Engineer: The target is a nucleotidyltransferase domain-containing protein from Gammaproteobacteria, possibly just one domain. The site spans helices, strands and loops, and the binder is an antibody Fv.

Target: MSISHSQSTAETSSANLALARQIIFDKFKGYSVQVYLFGSHARGNARPTSDIDVGILPAEPLPIGLLAEVRDALFESTIPVNIDLVNLSQTDESFKQHILQEAIVWFD

Starting design: VH: QVQLVQSGAEVKKPGSSVKVSCKASGYDFEFGGMHWVRQAPGQGLEWIGVIFPYSDKTAYNQKFKGRATITADKSTSTAYMELSSLRSEDTAVYYCARLNNYLEGGEIEIIVWGQGTLVTVSS VL: QIQLTQSPSSLSASVGDRVTITCSASSSVLLLYWYQQKPGKAPKAWIYKASNLASGVPSRFSGSGSGTDYTLTISSLQPEDFATYYCQQLGLLSYTFGGGTKVEIK

Structure prediction before any mutation:
Amino acid sequence: MSISHSQSTAETSSANLALARQIIFDKFKGYSVQVYLFGSHARGNARPTSDIDVGILPAEPLPIGLLAEVRDALFESTIPVNIDLVNLSQTDESFKQHILQEAIVWFD
Amino acid sequence: QVQLVQSGAEVKKPGSSVKVSCKASGYDFEFGGMHWVRQAPGQGLEWIGVIFPYSDKTAYNQKFKGRATITADKSTSTAYMELSSLRSEDTAVYYCARLNNYLEGGEIEIIVWGQGTLVTVSS
Amino acid sequence: QIQLTQSPSSLSASVGDRVTITCSASSSVLLLYWYQQKPGKAPKAWIYKASNLASGVPSRFSGSGSGTDYTLTISSLQPEDFATYYCQQLGLLSYTFGGGTKVEIK
Repeated sequence: MSISHSQSTAETSSANLALARQIIFDKFKGYSVQVYLFGSHARGNARPTSDIDVGILPAEPLPIGLLAEVRDALFESTIPVNIDLVNLSQTDESFKQHILQEAIVWFD
Repeated sequence: QVQLVQSGAEVKKPGSSVKVSCKASGYDFEFGGMHWVRQAPGQGLEWIGVIFPYSDKTAYNQKFKGRATITADKSTSTAYMELSSLRSEDTAVYYCARLNNYLEGGEIEIIVWGQGTLVTVSS
Repeated sequence: QIQLTQSPSSLSASVGDRVTITCSASSSVLLLYWYQQKPGKAPKAWIYKASNLASGVPSRFSGSGSGTDYTLTISSLQPEDFATYYCQQLGLLSYTFGGGTKVEIK
């Protein structure tokens, strides 16, 4: 039963990550943007309640309000944890480099 | 598992064109750009350009702008690179490549390469 | 467009030597990769994100650097390390490759 429980927990976390990735992709479709998972999920030490940390790097200016639309779509989803969406082009270079070293590409 | 399978070797005369195909499998074709890279005999790696199937946007190395055309057919998960006005210095192995990302098979964060397509330009 | 300059373009070294290859960028790089390529073969991923060894790469290899200046080091050169090494940056829209460093075993 513990093996089944562990697999179910890992499958639930993986499903949350997959759903978040799909929602974000659908909203950014048509724009040139790289999207990364970072934080505890990318490091492999996330807890079931851990936030999902997502960074983006736009290669072109994004429409005003698009990030708010993406955040709204994530909030209205069935994902039960917080999802932090960070525009890395608006962060200082040392923070951006630190994040990218640990990050996993979701799509580009 | 992500695979990139390219069309076969071609022999071309100067002044003609070549169109190389790259069929992708094992992932959702829209989730990332498809890059083209070439390597002339004894030379280094040279980026040609990219297409992003989700937006149909392209970008090219300035060296190839006007001669290279990169396209994609989402219904067949296939990218194409066409190079026109061929010269002998265009003799090279042409590769398609993409970054392997989250939820795709294989080793995450590395670039997956096609097997390469030798294009020989000679009179 | 970022340009990557590798130094040296070639070198000869003996088995057991420490070898260092540099890659200098014209501006700050997002993600820096290294490849090993042997004659007649496709490039192989070697180091990703400046310092992480790809699967199967021996621990005698290491990578370091940030910003514009990066290095690949082989702590004790082995006969199987004869190859050309390329640095590469992954930009927002583009790949950029260094010119390569050919390592020859004396």

Analyst: All structures and binding effects here are predictions, not measurements, and may be mistaken. Numbering is sequential along each chain. Binder residues carry VH or VL; unmarked residues are the target's.

Engineer: What do VH K57->Y, VH Y102->F and VH E109->S do? The lysine pairs with E60, the tyrosine contacts L17, I104 and W106, and the glutamate hydrogen-bonds to V105's backbone.

Analyst: Predicted affinity falls sharply. The mutant cannot be placed reliably, so its contacts are unknown, though losing the salt bridge may contribute.

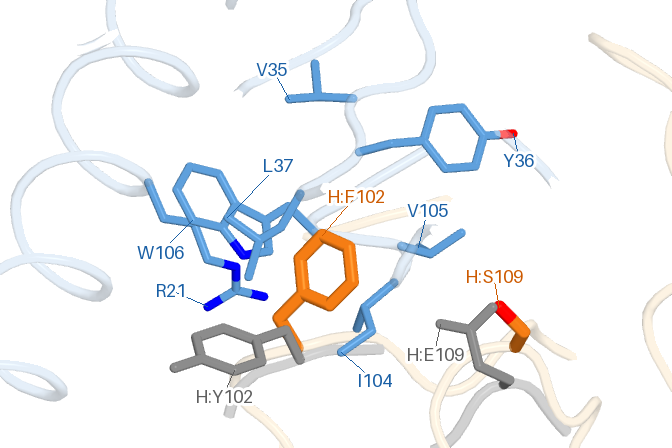
VH Y102->F and VH E109->S overlaid on the earlier pose near I104, V105 and W106, with old side chains gray, new ones orange and target residues blue. These views use one predicted model apiece and draw its polar contacts as dashes; the text follows the consensus of the predictions, so the two can differ.

Engineer: And VH E109->Y with VL L92->V? The glutamate bonds to V105, while the leucine lies against Q34, L57 and A59.

Analyst: This mutant comes out behind in the prediction. Tyrosine touches A103 and I104, and valine keeps the leucine's neighbors, but their hydrogen bonds to V105 and Q34 are gone. Packing apparently cannot compensate.

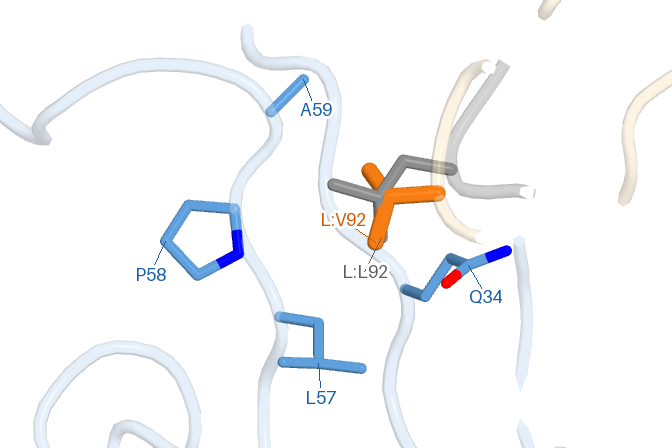
VL L92->V beside Q34, L57 and A59.

Engineer: What about VH F31->M and VH Y54->T? The phenylalanine meets R21, F25 and F107; the tyrosine meets F25, K29 and Y31's backbone.

Analyst: Predicted affinity falls. Methionine retains only F25, and threonine just bonds to G30's backbone, probably leaving the aromatic patch less covered.

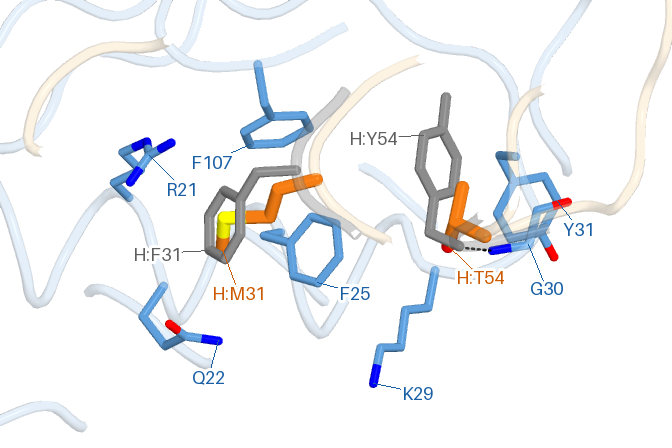
VH F31->M and VH Y54->T around F25, K29 and F107.

Engineer: Take VH F52->R with VH E109->Q. The ring rests on D108, and the glutamate on I104 and V105's backbone.

Analyst: Predicted affinity rises, making this the working design. Arginine contacts S32 and bonds to D108's backbone, while glutamine keeps the V105 bond and adds packing there. Positive charge plausibly suits the target's acidic end, but either substitution could be responsible.

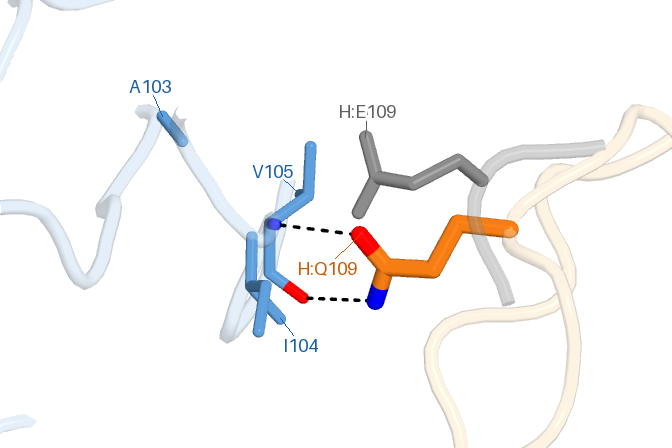
VH E109->Q beside A103, I104 and V105.

Engineer: How about VH R52->Y and VH Y54->F? The arginine holds S32 and D108, and the original tyrosine touches F25 and K29.

Analyst: The pair comes out far behind in the prediction. Phenylalanine adds F28, F107 and a G30 backbone bond, yet VH Y52 merely rests against D108. Losing arginine's charge and hydrogen bond may outweigh those gains.

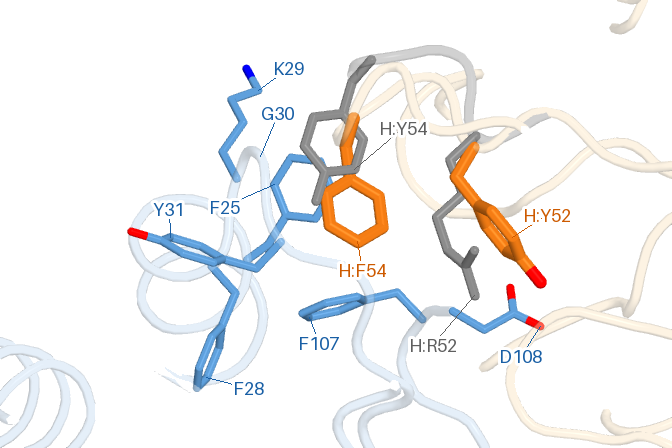
VH R52->Y and VH Y54->F near F25, F28 and D108.

Engineer: Suppose that same arginine changes by VH R52->H, alongside VH L99->I, where leucine touches V105?

Analyst: Predicted affinity falls. Isoleucine keeps V105, and histidine bonds to D108's backbone but no longer packs there or on S32. The bond alone seems insufficient without arginine's reach or charge.

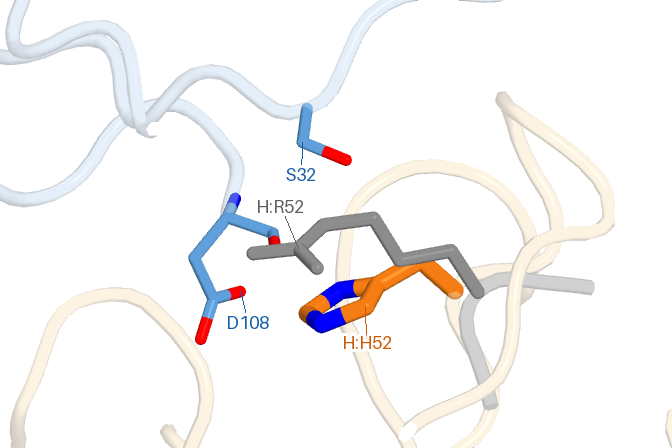
VH R52->H with S32 and D108.

Engineer: What of VH G33->R, VH S55->W and VL L90->R? The originals only graze D108, K29 and Q34, respectively.

Analyst: Predicted affinity falls steeply. The arginines bond to D108 and Y36, and tryptophan covers F25, F28, K29 and G30. However, VH Q109 loses I104 and its V105 bond, suggesting that added bulk shifts the fit.

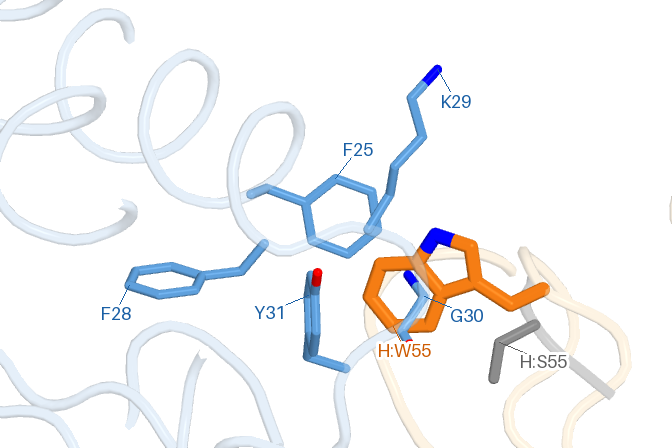
VH S55->W near F25, F28, K29 and G30.

Engineer: Consider VH F31->W and VL L92->I. The phenylalanine now touches R21 and F25, and the leucine Q34, L57 and A59.

Analyst: Predicted affinity is essentially unchanged, so the working design stays. Tryptophan adds Q22 and F107, while isoleucine keeps only A59. Gain and loss may cancel.

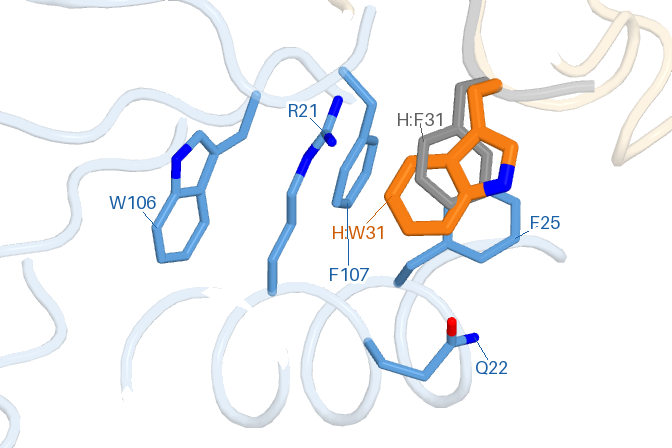
VH F31->W among R21, Q22, F25 and F107.

Engineer: And VH E30->S with VH Y54->M? The glutamate brushes F25, and the tyrosine leans on F25 and K29.

Analyst: They come out behind in the prediction. Serine remains peripheral, methionine keeps only K29, and VH R52 loses its packing against D108. Uncovering F25 is one plausible cost.

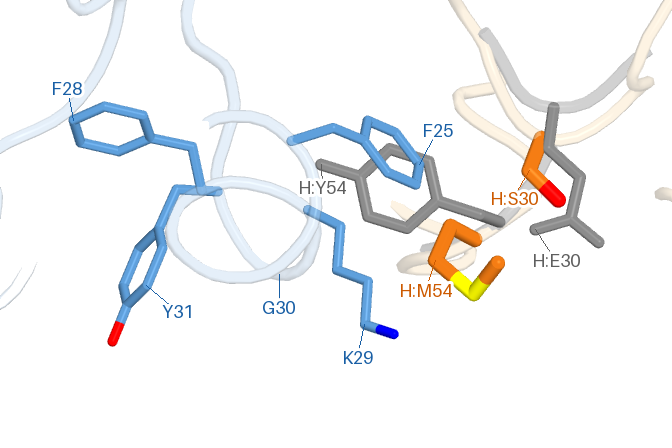
VH E30->S and VH Y54->M near F25 and K29.

Engineer: What follows from VH F31->V and VH R52->L? The ring contacts R21 and F25, the arginine S32 and D108.

Analyst: A fall in predicted affinity. Valine reaches only F25 and leucine only S32. The shorter, nonpolar leucine cannot hydrogen-bond through its side chain, which probably matters beside D108.

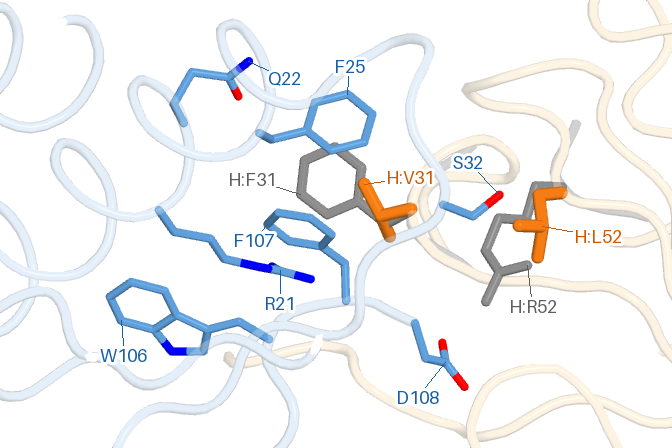
VH F31->V and VH R52->L near R21, F25, S32 and D108.

Engineer: How do VH Y54->A and VH N101->V fare? The tyrosine lies on F25 and K29, and the asparagine's backbone bonds to R21.

Analyst: This mutant comes out ahead in the prediction and becomes the working design. Alanine retains F25, valine settles against V105 and W106, and VH G33 gains a backbone bond to D108. Valine likely suits that hydrophobic strand, though its effect is not isolated.

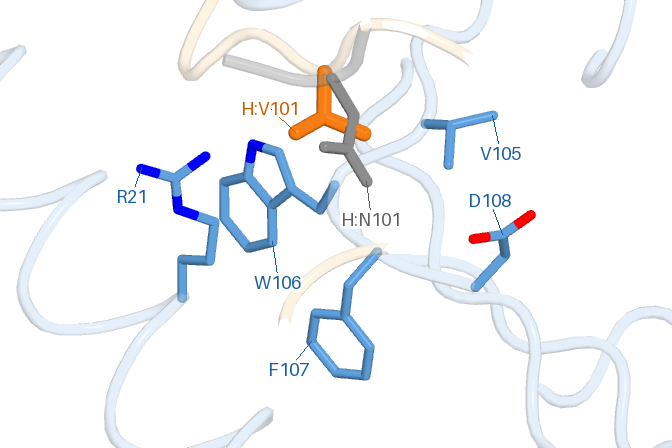
VH N101->V near R21, V105 and W106.

Engineer: What about VH F31->V with VH L103->H? The phenylalanine packs against R21, F25 and F107, and the leucine against S14, L17, A18 and R21.

Analyst: Predicted affinity falls a long way. Valine keeps only F25, histidine finds no lasting contact, and neighboring VH E104 loses S14 and L17. Both substitutions seem to strip packing from the target's helix.

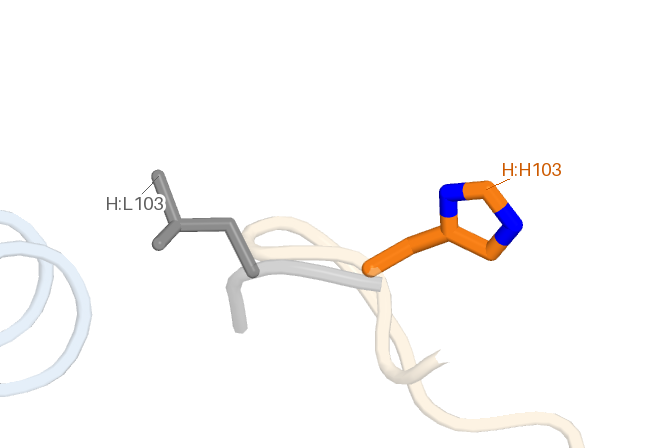
VH L103->H, with the earlier binder overlaid on the new pose and no target residue drawn.

Engineer: Now VH A54->I, VH I111->M and VL L90->W? The alanine touches F25, the isoleucine has no stable target partner, and the leucine skims Q34.

Analyst: Predicted affinity rises, and all three enter the working design. VH I54 contacts F25, F28, K29 and F107, with a backbone bond to G30, while VH S55 gains a bond to S32. Filling the aromatic patch is a likely explanation. The other two make no steady contact but could act indirectly.

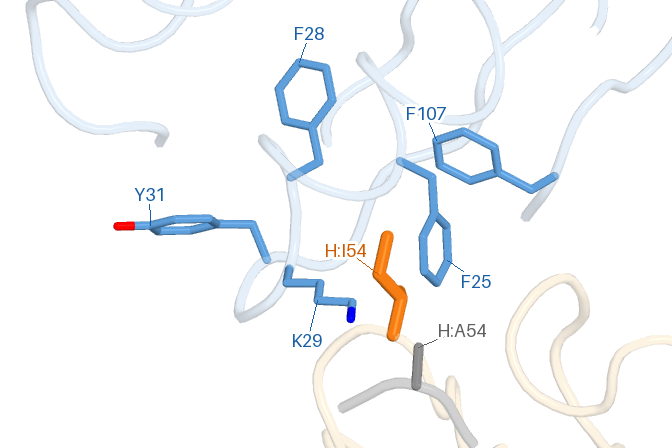
VH A54->I among F25, F28, K29 and F107.

Engineer: And VH S55->E with VH I108->L? The serine sits against G30 and Y31 and bonds to S32; the isoleucine grazes I104 and V105.

Analyst: In the prediction, they come out far behind. Glutamate scarcely reaches G30 and Y31, leucine has no steady partner, and VH I54 loses F28 and its G30 bond. A longer, charged side chain may fit this loop poorly.

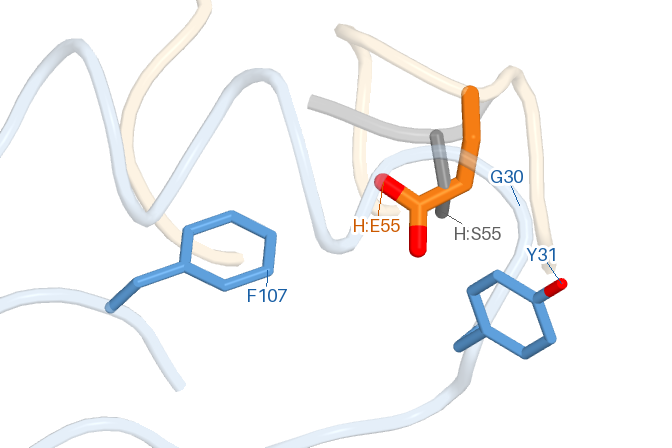
VH S55->E near G30, Y31 and F107, with the earlier binder overlaid on the new pose.

Engineer: Suppose that serine changes by VH S55->M, together with VH G32->L, where glycine lightly brushes D108?

Analyst: Predicted affinity falls. Leucine reaches V105 and F107, and methionine touches Y31 and S32 without serine's hydrogen bond. VH F31 also loses its backbone bond to D108, so the extra packing may cost more than it returns.

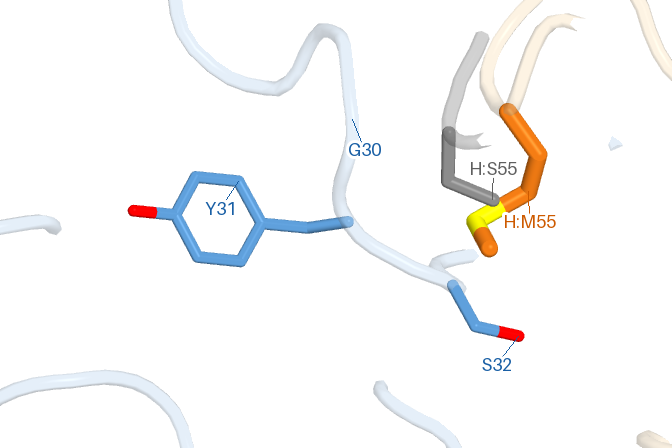
VH S55->M beside G30, Y31 and S32.

Engineer: What of VL L30->V, VL S51->N and VL L93->Y? The first packs against L57, K96 and L100, the second skims Q101, and the third touches A59.

Analyst: The mutant comes out well behind in the prediction. Tyrosine adds a bond to A59's backbone, but asparagine has no stable contact and valine keeps only L100. Valine may be too short to bridge strand and helix.

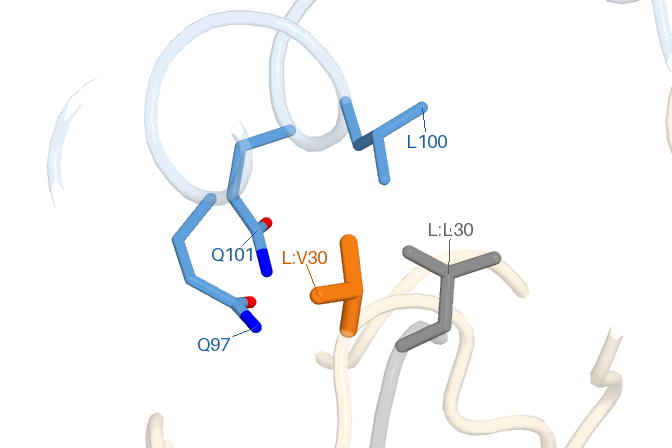
VL L30->V near Q97, L100 and Q101, with the earlier binder overlaid on the new pose.

Engineer: And VH Y102->G with VL K49->D? The tyrosine lies against L17, R21, I104 and W106, and the lysine bonds to the backbones of L100 and A103.

Analyst: Predicted affinity falls heavily. Glycine preserves backbone bonds to R21 and V105 but none of the ring's packing, and aspartate hardly meets Q101. Backbone carbonyls there probably need a donor, which aspartate cannot supply.

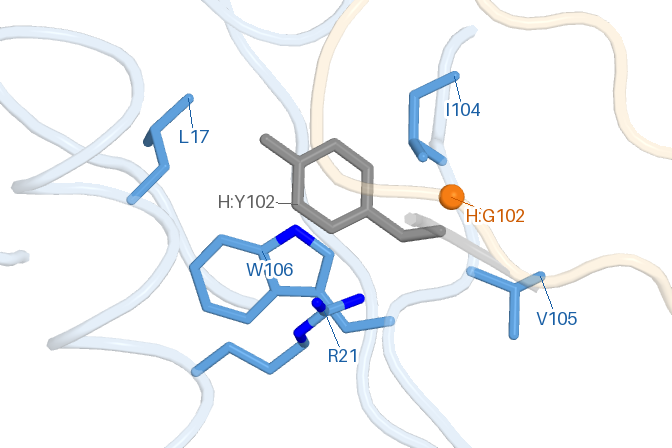
VH Y102->G among L17, R21, I104 and W106.

Engineer: Which design is best overall?

Analyst: The one carrying VH F52->R, VH Y54->I, VH N101->V, VH E109->Q, VH I111->M and VL L90->W. It comes out far ahead of the start in the prediction, with a confidently modelled interface.

Final design: VH: QVQLVQSGAEVKKPGSSVKVSCKASGYDFEFGGMHWVRQAPGQGLEWIGVIRPISDKTAYNQKFKGRATITADKSTSTAYMELSSLRSEDTAVYYCARLNVYLEGGEIQIMVWGQGTLVTVSS VL: QIQLTQSPSSLSASVGDRVTITCSASSSVLLLYWYQQKPGKAPKAWIYKASNLASGVPSRFSGSGSGTDYTLTISSLQPEDFATYYCQQWGLLSYTFGGGTKVEIK

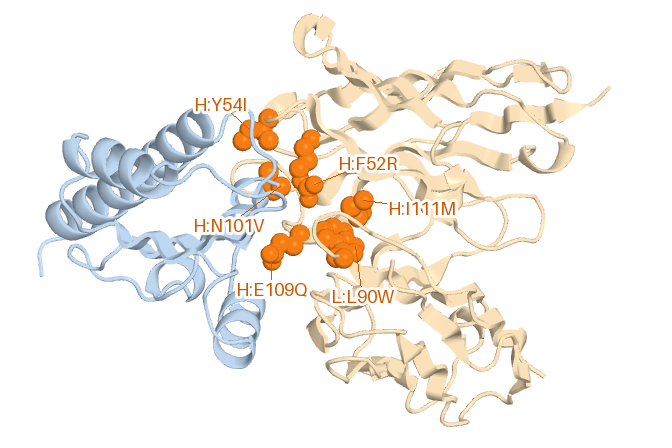
The final complex, with the target pale blue, the binder pale orange and changed side chains as orange spheres.

Engineer: So what does this target want from a binder?

Analyst: The predictions favor hydrophobic cover around F25 and F107, from an aromatic at VH 31 and isoleucine at VH 54. They also favor VH V101 and VH Y102 along the strand at W106, and VL L30 bridging L57 and L100.

Around that packing, they favor hydrogen-bond donors: arginine at VH 52 for D108, a small serine at VH 55 for S32, glutamine at VH 109 for V105's backbone, and lysines at VH 57 for E60 and VL 49 for the L100 and A103 backbones.

Because substitutions come in groups, each preference is an inference. The predictions argue against removing the rings at VH 31 and VH 102, replacing VH R52 or VH L103, enlarging VH S55, reversing the charge of VL K49, or adding bulk at the expense of existing hydrogen bonds.